Side-chain changes in a nanobody designed against a Bradyrhizobium DUF1488 protein

The target is a DUF1488 domain-containing protein from Bradyrhizobium, possibly a single domain of it: MALEQACFTSFEYDRMIVRFSMRDGAKVIPCAISTSAMDELEGAGRAASSEREAQFMRLRARVEARAAVKYMAGEFEGVPAGIILRSIDFRKPK

The starting binder is a nanobody, numbered sequentially along its chain: EVQLVESGGGLVQTGDSLRLSCAASGSETEIDVMAWFRQAPGKQRELVARVKGDGSTHYADFAKVRFTISRDTAKQTVYLQMSSLRPEDTAVYYCAVLYDTYLYWGQGTQVTVSS

All structures and outcomes described here are model predictions, and none has been checked by experiment.

The first candidate carries A96Q in the binder's CDR3, and its computed binding drops sharply. The original alanine only grazes M72, in a helix of the target. With glutamine, the complex has no reliable predicted arrangement. A likely reason is that a longer, polar side chain fits poorly beside the nonpolar methionine. The starting design remains the incumbent, the best design so far.

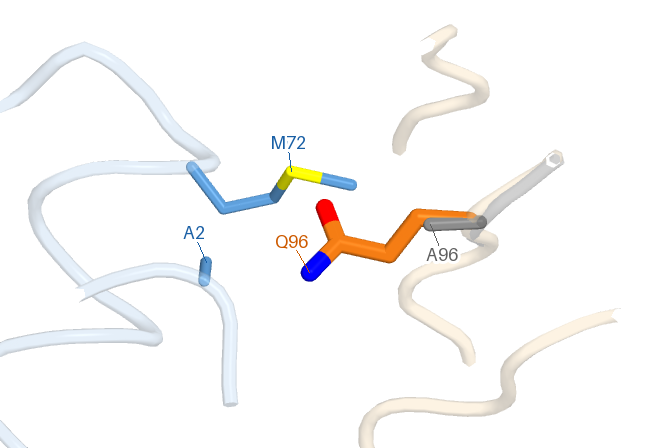
A96Q is overlaid on the starting pose near target A2 and M72, with the old side chain gray, the new one orange and target residues blue. Each close-up shows one of several predicted models, with close polar atoms joined by dashes; the discussion ignores those that don't recur across predictions.

The next candidate combines L98I, T101R and L103I, all in CDR3, and predicted binding is improved. I98 keeps the leucine's contacts with target V69 and M72 and adds A73, while I103 covers A68, V69 and M72 as before. T101 only brushed V69, but the longer arginine hydrogen-bonds to the backbone of target R91 and lies against P93. Binder V33 and R50 also come to rest on A73, and A96 on M72. Closer packing on the helix and the new reach to a loop may both contribute, though their effects cannot be separated. All three mutations pass into the new incumbent.

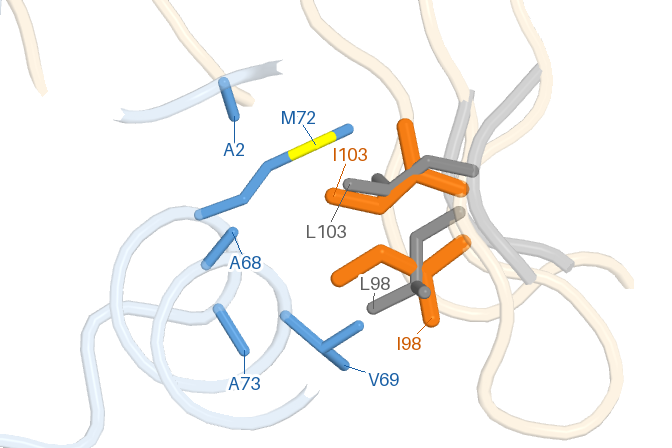
L98I and L103I are shown with target A2, A68, V69, M72 and A73.

With G55L in CDR2, predicted binding is essentially unchanged. Neither glycine nor leucine makes a lasting contact with the target, so the added hydrophobic surface appears to go unused. Elsewhere, binder R101 gains a hydrogen bond to the backbone of target D89 but also approaches the similarly charged R66. The mutation is not kept.

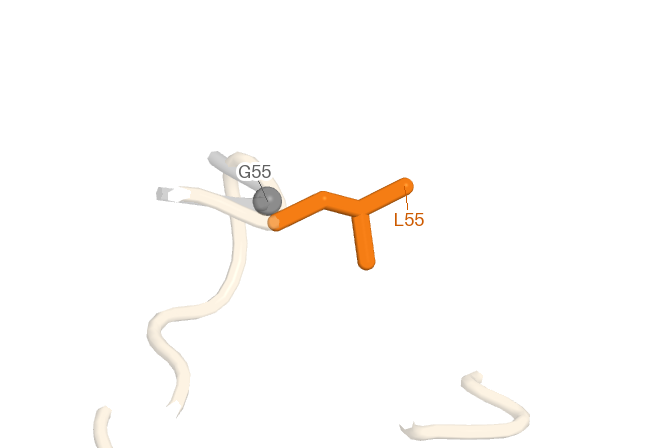
G55L is shown, with no target residue near enough to draw.

R50Y in CDR2, together with A96G and I98L in CDR3, gives a candidate that is far inferior by the score. In the incumbent, R50 hydrogen-bonds to the backbone of target M72 and rests on A73, A96 touches M72, and I98 spans V69, M72 and A73. The candidate has no dependable placement on the target. Leucine served at 98 in the starting design, so suspicion falls more on the lost arginine or the lost alanine methyl group, but neither is isolated here.

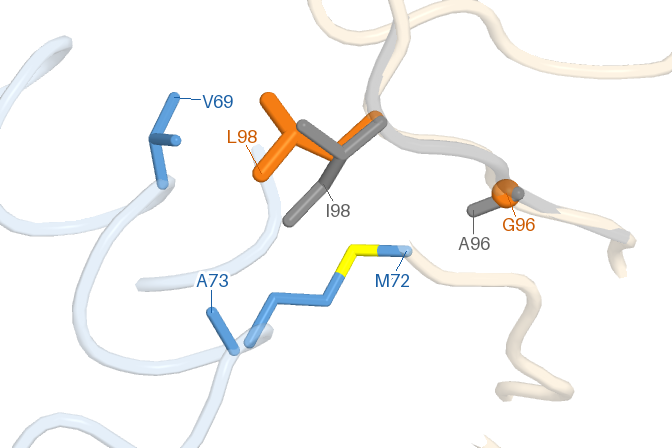
A96G and I98L are overlaid on the incumbent's pose beside target V69, M72 and A73.

The CDR3 mutation I103V is expected to hurt greatly. Isoleucine lies across target A68, V69 and M72, and with valine the model no longer settles on a binding geometry. Valine has the same branching next to the backbone but is one carbon shorter. It plausibly leaves unfilled a space that both isoleucine and leucine can occupy.

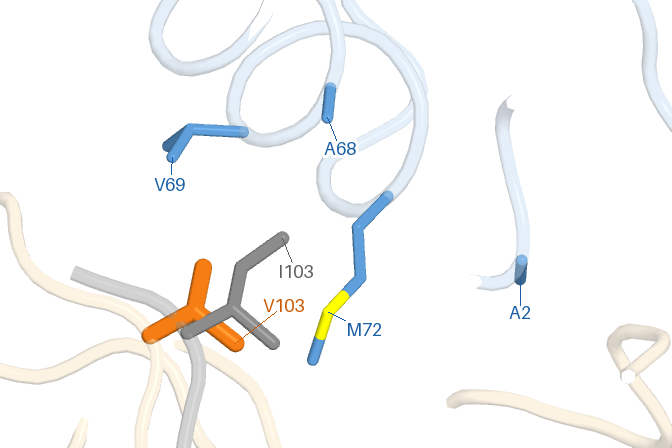
I103V appears with target A2, A68, V69 and M72.

When A35L in CDR1, R50Y in CDR2 and V97A in CDR3 are made together, computed binding goes down steeply. All three original residues meet target M72: A35 by packing, R50 through a hydrogen bond to its backbone, and V97 only marginally. No trustworthy complex emerges. Leucine may crowd the methionine and tyrosine may fail to replace the arginine's bond, but the blame cannot be assigned.

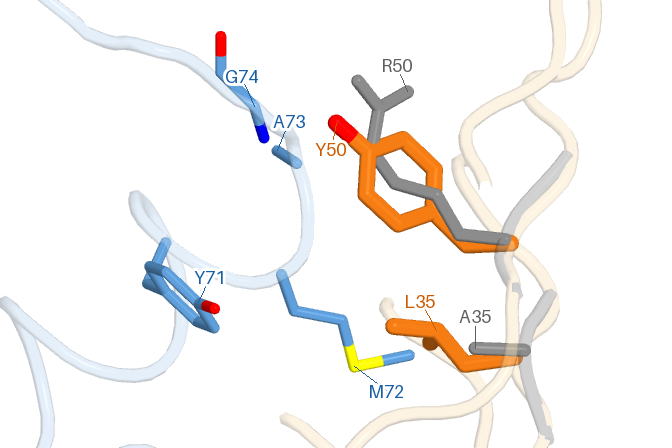
A35L and R50Y are overlaid on the incumbent's pose near target Y71, M72, A73 and G74.

For V33I in CDR1, predicted binding is reduced. Valine touches both M72 and A73 of the target, whereas isoleucine retains only A73. The complex is still recognizable, but the extra carbon seems to shift the side chain away from the methionine. A larger hydrophobic residue does not necessarily make more contact, and valine stays.

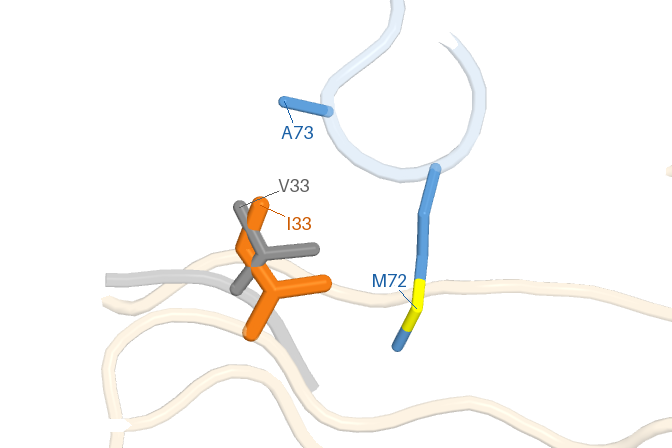
V33I is drawn beside target M72 and A73.

Pairing R50Y with I98M yields a candidate that is much inferior by the score. It gives up the arginine that bonds to the target's M72 backbone and replaces the branched isoleucine on V69, M72 and A73 with a flexible, unbranched chain. Its position on the target is uncertain. R50Y is common to several poorly scoring candidates and may be enough to explain this one, so methionine at 98 cannot be judged separately.

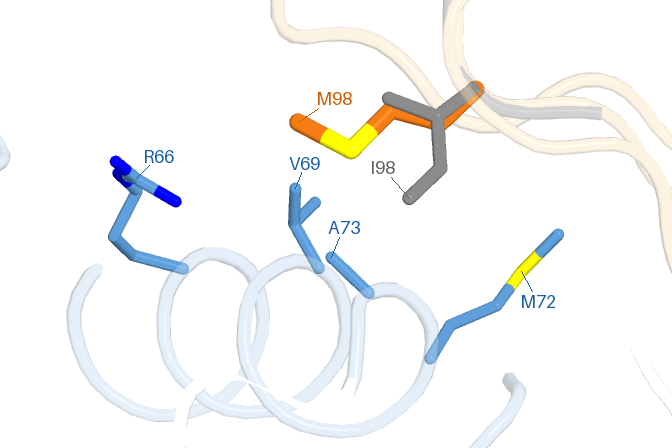
I98M is overlaid on the incumbent's pose among target R66, V69, M72 and A73.

With I103M alone, computed binding falls a long way. The isoleucine's packing on target A68, V69 and M72 gives way to a complex that cannot be modelled with confidence. Methionine is hydrophobic and similar in volume, so those properties are apparently not enough. Taken with valine, this suggests that the site needs both the size and the compact, branched shape of isoleucine or leucine.

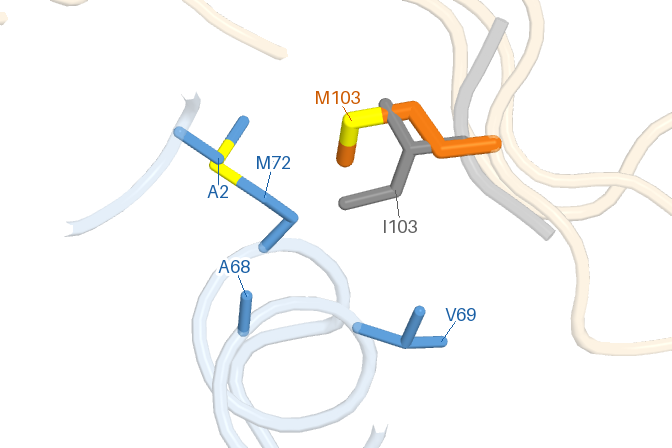
I103M is shown against target A2, A68, V69 and M72.

R50P is expected to hurt binding severely. Proline cannot donate the hydrogen bond that arginine makes to the backbone of target M72, and it has little reach toward A73. No convincing bound arrangement remains. Its ring also restricts the binder's own backbone, so the loss could reflect local distortion as well as missing contacts.

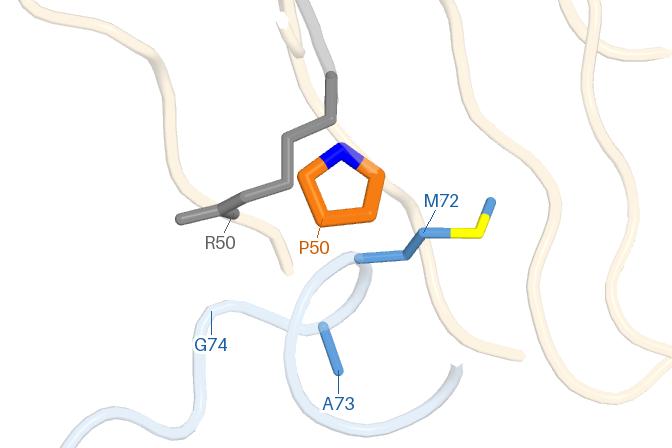
R50P is shown near target M72, A73 and G74.

For R50E, too, predicted binding is greatly reduced, and the docking is unresolved. Glutamate does not constrain the backbone as proline does, but it replaces a positive hydrogen-bond donor with a negative acceptor. Target M72 lies near the end of a helix, where exposed carbonyl oxygens generally suit arginine and repel a carboxylate. Loss of the donor is a reasonable common explanation for both substitutions.

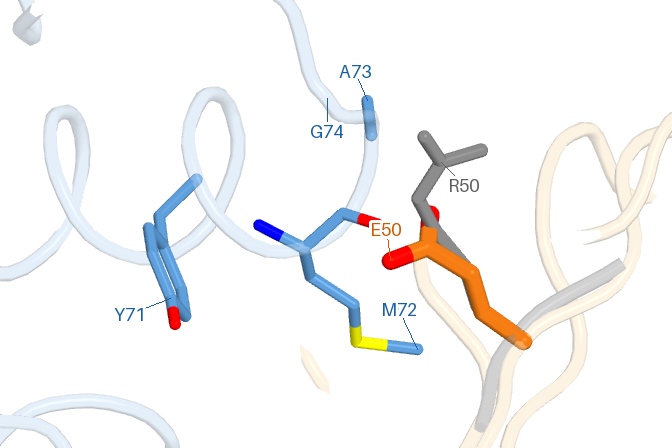
R50E is overlaid on the incumbent's pose by target Y71, M72, A73 and G74.

The candidate with Y102E in CDR3 is superior by the score. Tyrosine has no persistent target contact, and glutamate only skims V69. Elsewhere, binder Q44 gains a hydrogen bond to target Q5, and binder R101 moves close to target R66. These contacts do not clearly explain the gain. A negative charge next to R101 might ease the meeting of the two arginines, but no salt bridge to the target is seen. E102 joins the incumbent.

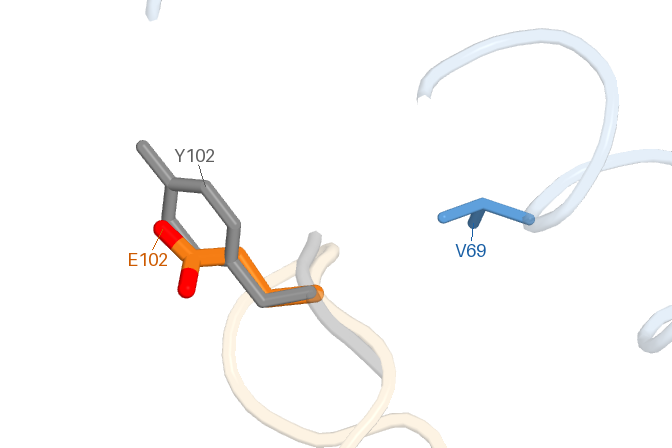
Y102E is drawn with target V69.

With H58W in CDR2 and Y99L in CDR3, computed binding goes up. Histidine made no regular contact, while the larger tryptophan just reaches target K27 and Y71. Position 99 stays clear of the target as either residue. Binder L47 now packs against Y71 and R101 against R66, although the bond from Q44 to target Q5 and the packing of R50 on A73 are lost. A small resettling of the interface may underlie the benefit, which cannot be credited to either mutation alone. Both are carried forward.

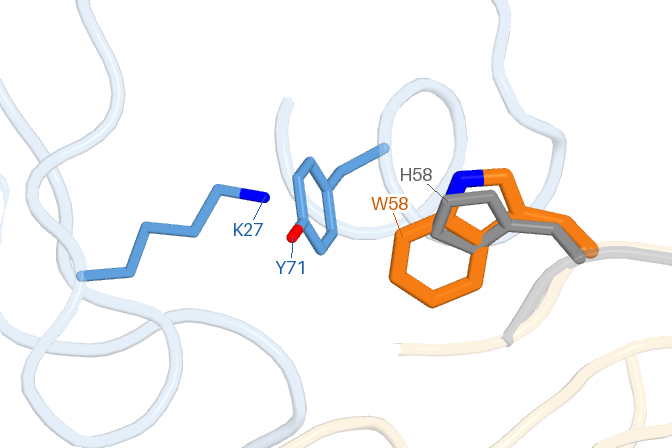
H58W is shown with target K27 and Y71.

A96Y combined with R101W is expected to hurt considerably. In the incumbent, A96 sits against target M72, and R101 lies along R66 and P93 while hydrogen-bonding to the backbones of D89 and R91. The candidate finds no well-defined pose. Tryptophan removes the like-charge pairing with R66 but is unlikely to reproduce those bonds. Tyrosine, meanwhile, adds bulk where glutamine was already poorly tolerated, so either mutation could be responsible.

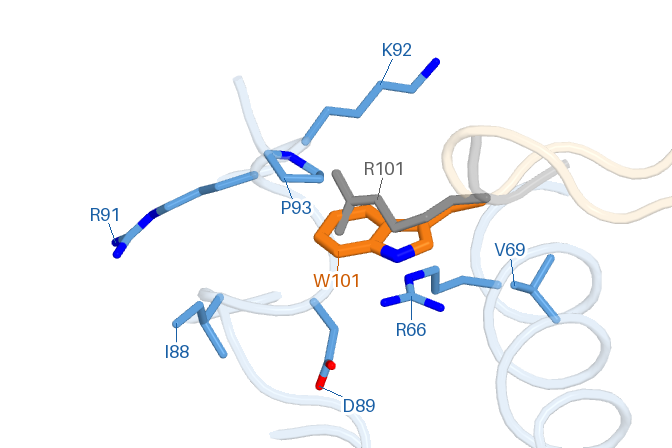
R101W is shown among target R66, V69, I88, D89, R91, K92 and P93.

Predicted binding is strongly reduced by the CDR3 combination A96I, I98F and E102I. The alanine on target M72 and the isoleucine on V69, M72 and A73 both grow larger, and the glutamate at the edge of V69 loses its charge. The model cannot place this binder reliably. Overfilling the space around M72 is a plausible cause, although reversing the favorable charge at 102 to a neutral, nonpolar group may also matter.

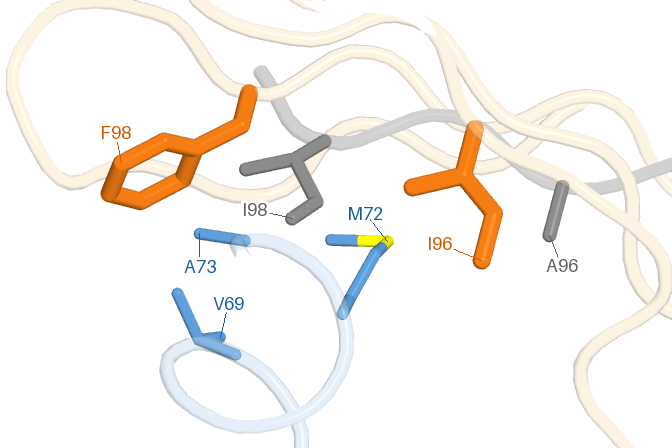
A96I and I98F appear beside target V69, M72 and A73.

E28D in CDR1 with G55L in CDR2 leaves computed binding about where it was. Neither position engages the target consistently, before or after mutation. Shortening an acidic side chain away from the interface seems to matter little, and leucine at 55 again brings no evident benefit. The incumbent is retained.

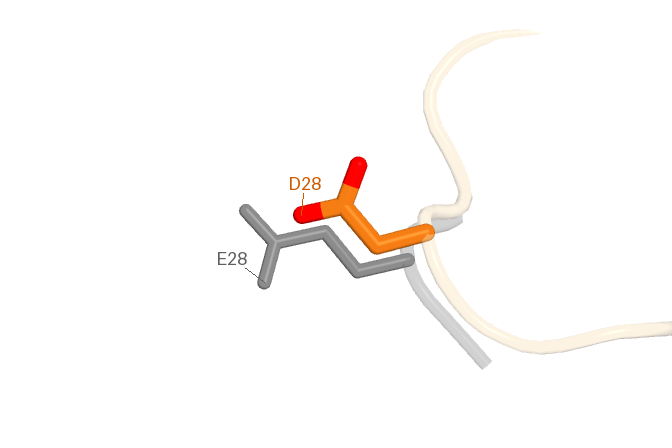
E28D is shown, with no target residue within drawing range.

A candidate bearing R50V, A96Y and I98W is markedly inferior by the score. Valine cannot supply the arginine's hydrogen bond to the target's M72 backbone, and large aromatic rings replace the alanine on M72 and the isoleucine on V69, M72 and A73. No credible complex is predicted. Lost bonding and crowding may both be at work, and their shares are unknown.

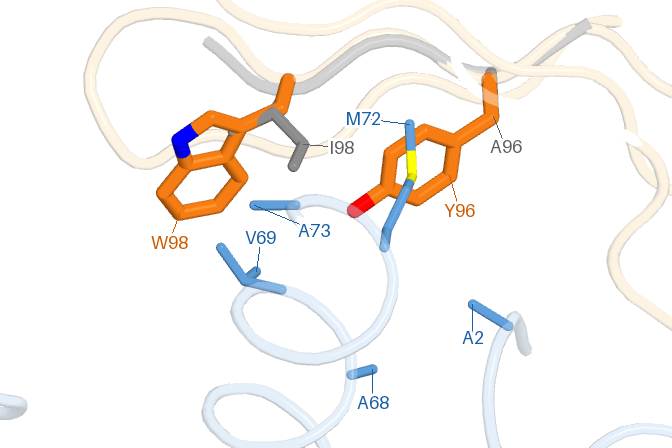
A96Y and I98W are overlaid on the incumbent's pose with target A2, A68, V69, M72 and A73.

The best design overall carries H58W, L98I, Y99L, T101R, Y102E and L103I. It is far superior to the starting design by the score, although its predicted interface is only moderately confident.

Its sequence is: EVQLVESGGGLVQTGDSLRLSCAASGSETEIDVMAWFRQAPGKQRELVARVKGDGSTWYADFAKVRFTISRDTAKQTVYLQMSSLRPEDTAVYYCAVILDREIYWGQGTQVTVSS

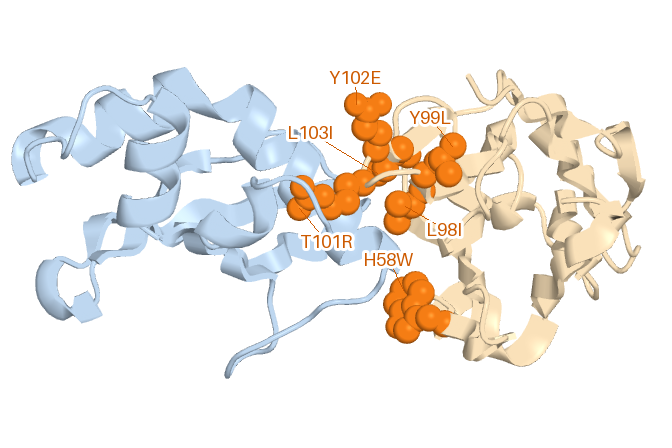
The final complex is shown with the target pale blue, the binder pale orange and the side chains that differ from the start as orange spheres.

The predictions favor a binder that fits closely around target M72 and its helical neighbors A68, V69 and A73. On the binder, that means small residues at A35 and A96, valine at 33, and branched aliphatic side chains at 98 and 103, with isoleucine at both in the best design. Around this nonpolar center they favor hydrogen-bond donors that reach the target's backbone: R50 to M72, K52 to A73, and R101 to D89 and R91. Glutamate is preferred to tyrosine at 102, while W58 and L99 are supported only as a pair.

The binder's framework supplies the rest of the modelled interface, and these positions were never varied. F37 packs on target A2 and M72, W105 on M1 and A2, and L47 on Y71, while Q44 through L47 meet the target's R23, D24 and G25, largely through hydrogen bonds.

The predictions argue against replacing R50, enlarging V33 or A96, and putting valine or methionine at 103. Aromatic residues at 96, 98 and 101 also look unfavorable, though they appear only in combinations. Changes at 28 and 55, away from the target, offer no computed gain. Near M72, the predictions favor a matching shape over added hydrophobic bulk.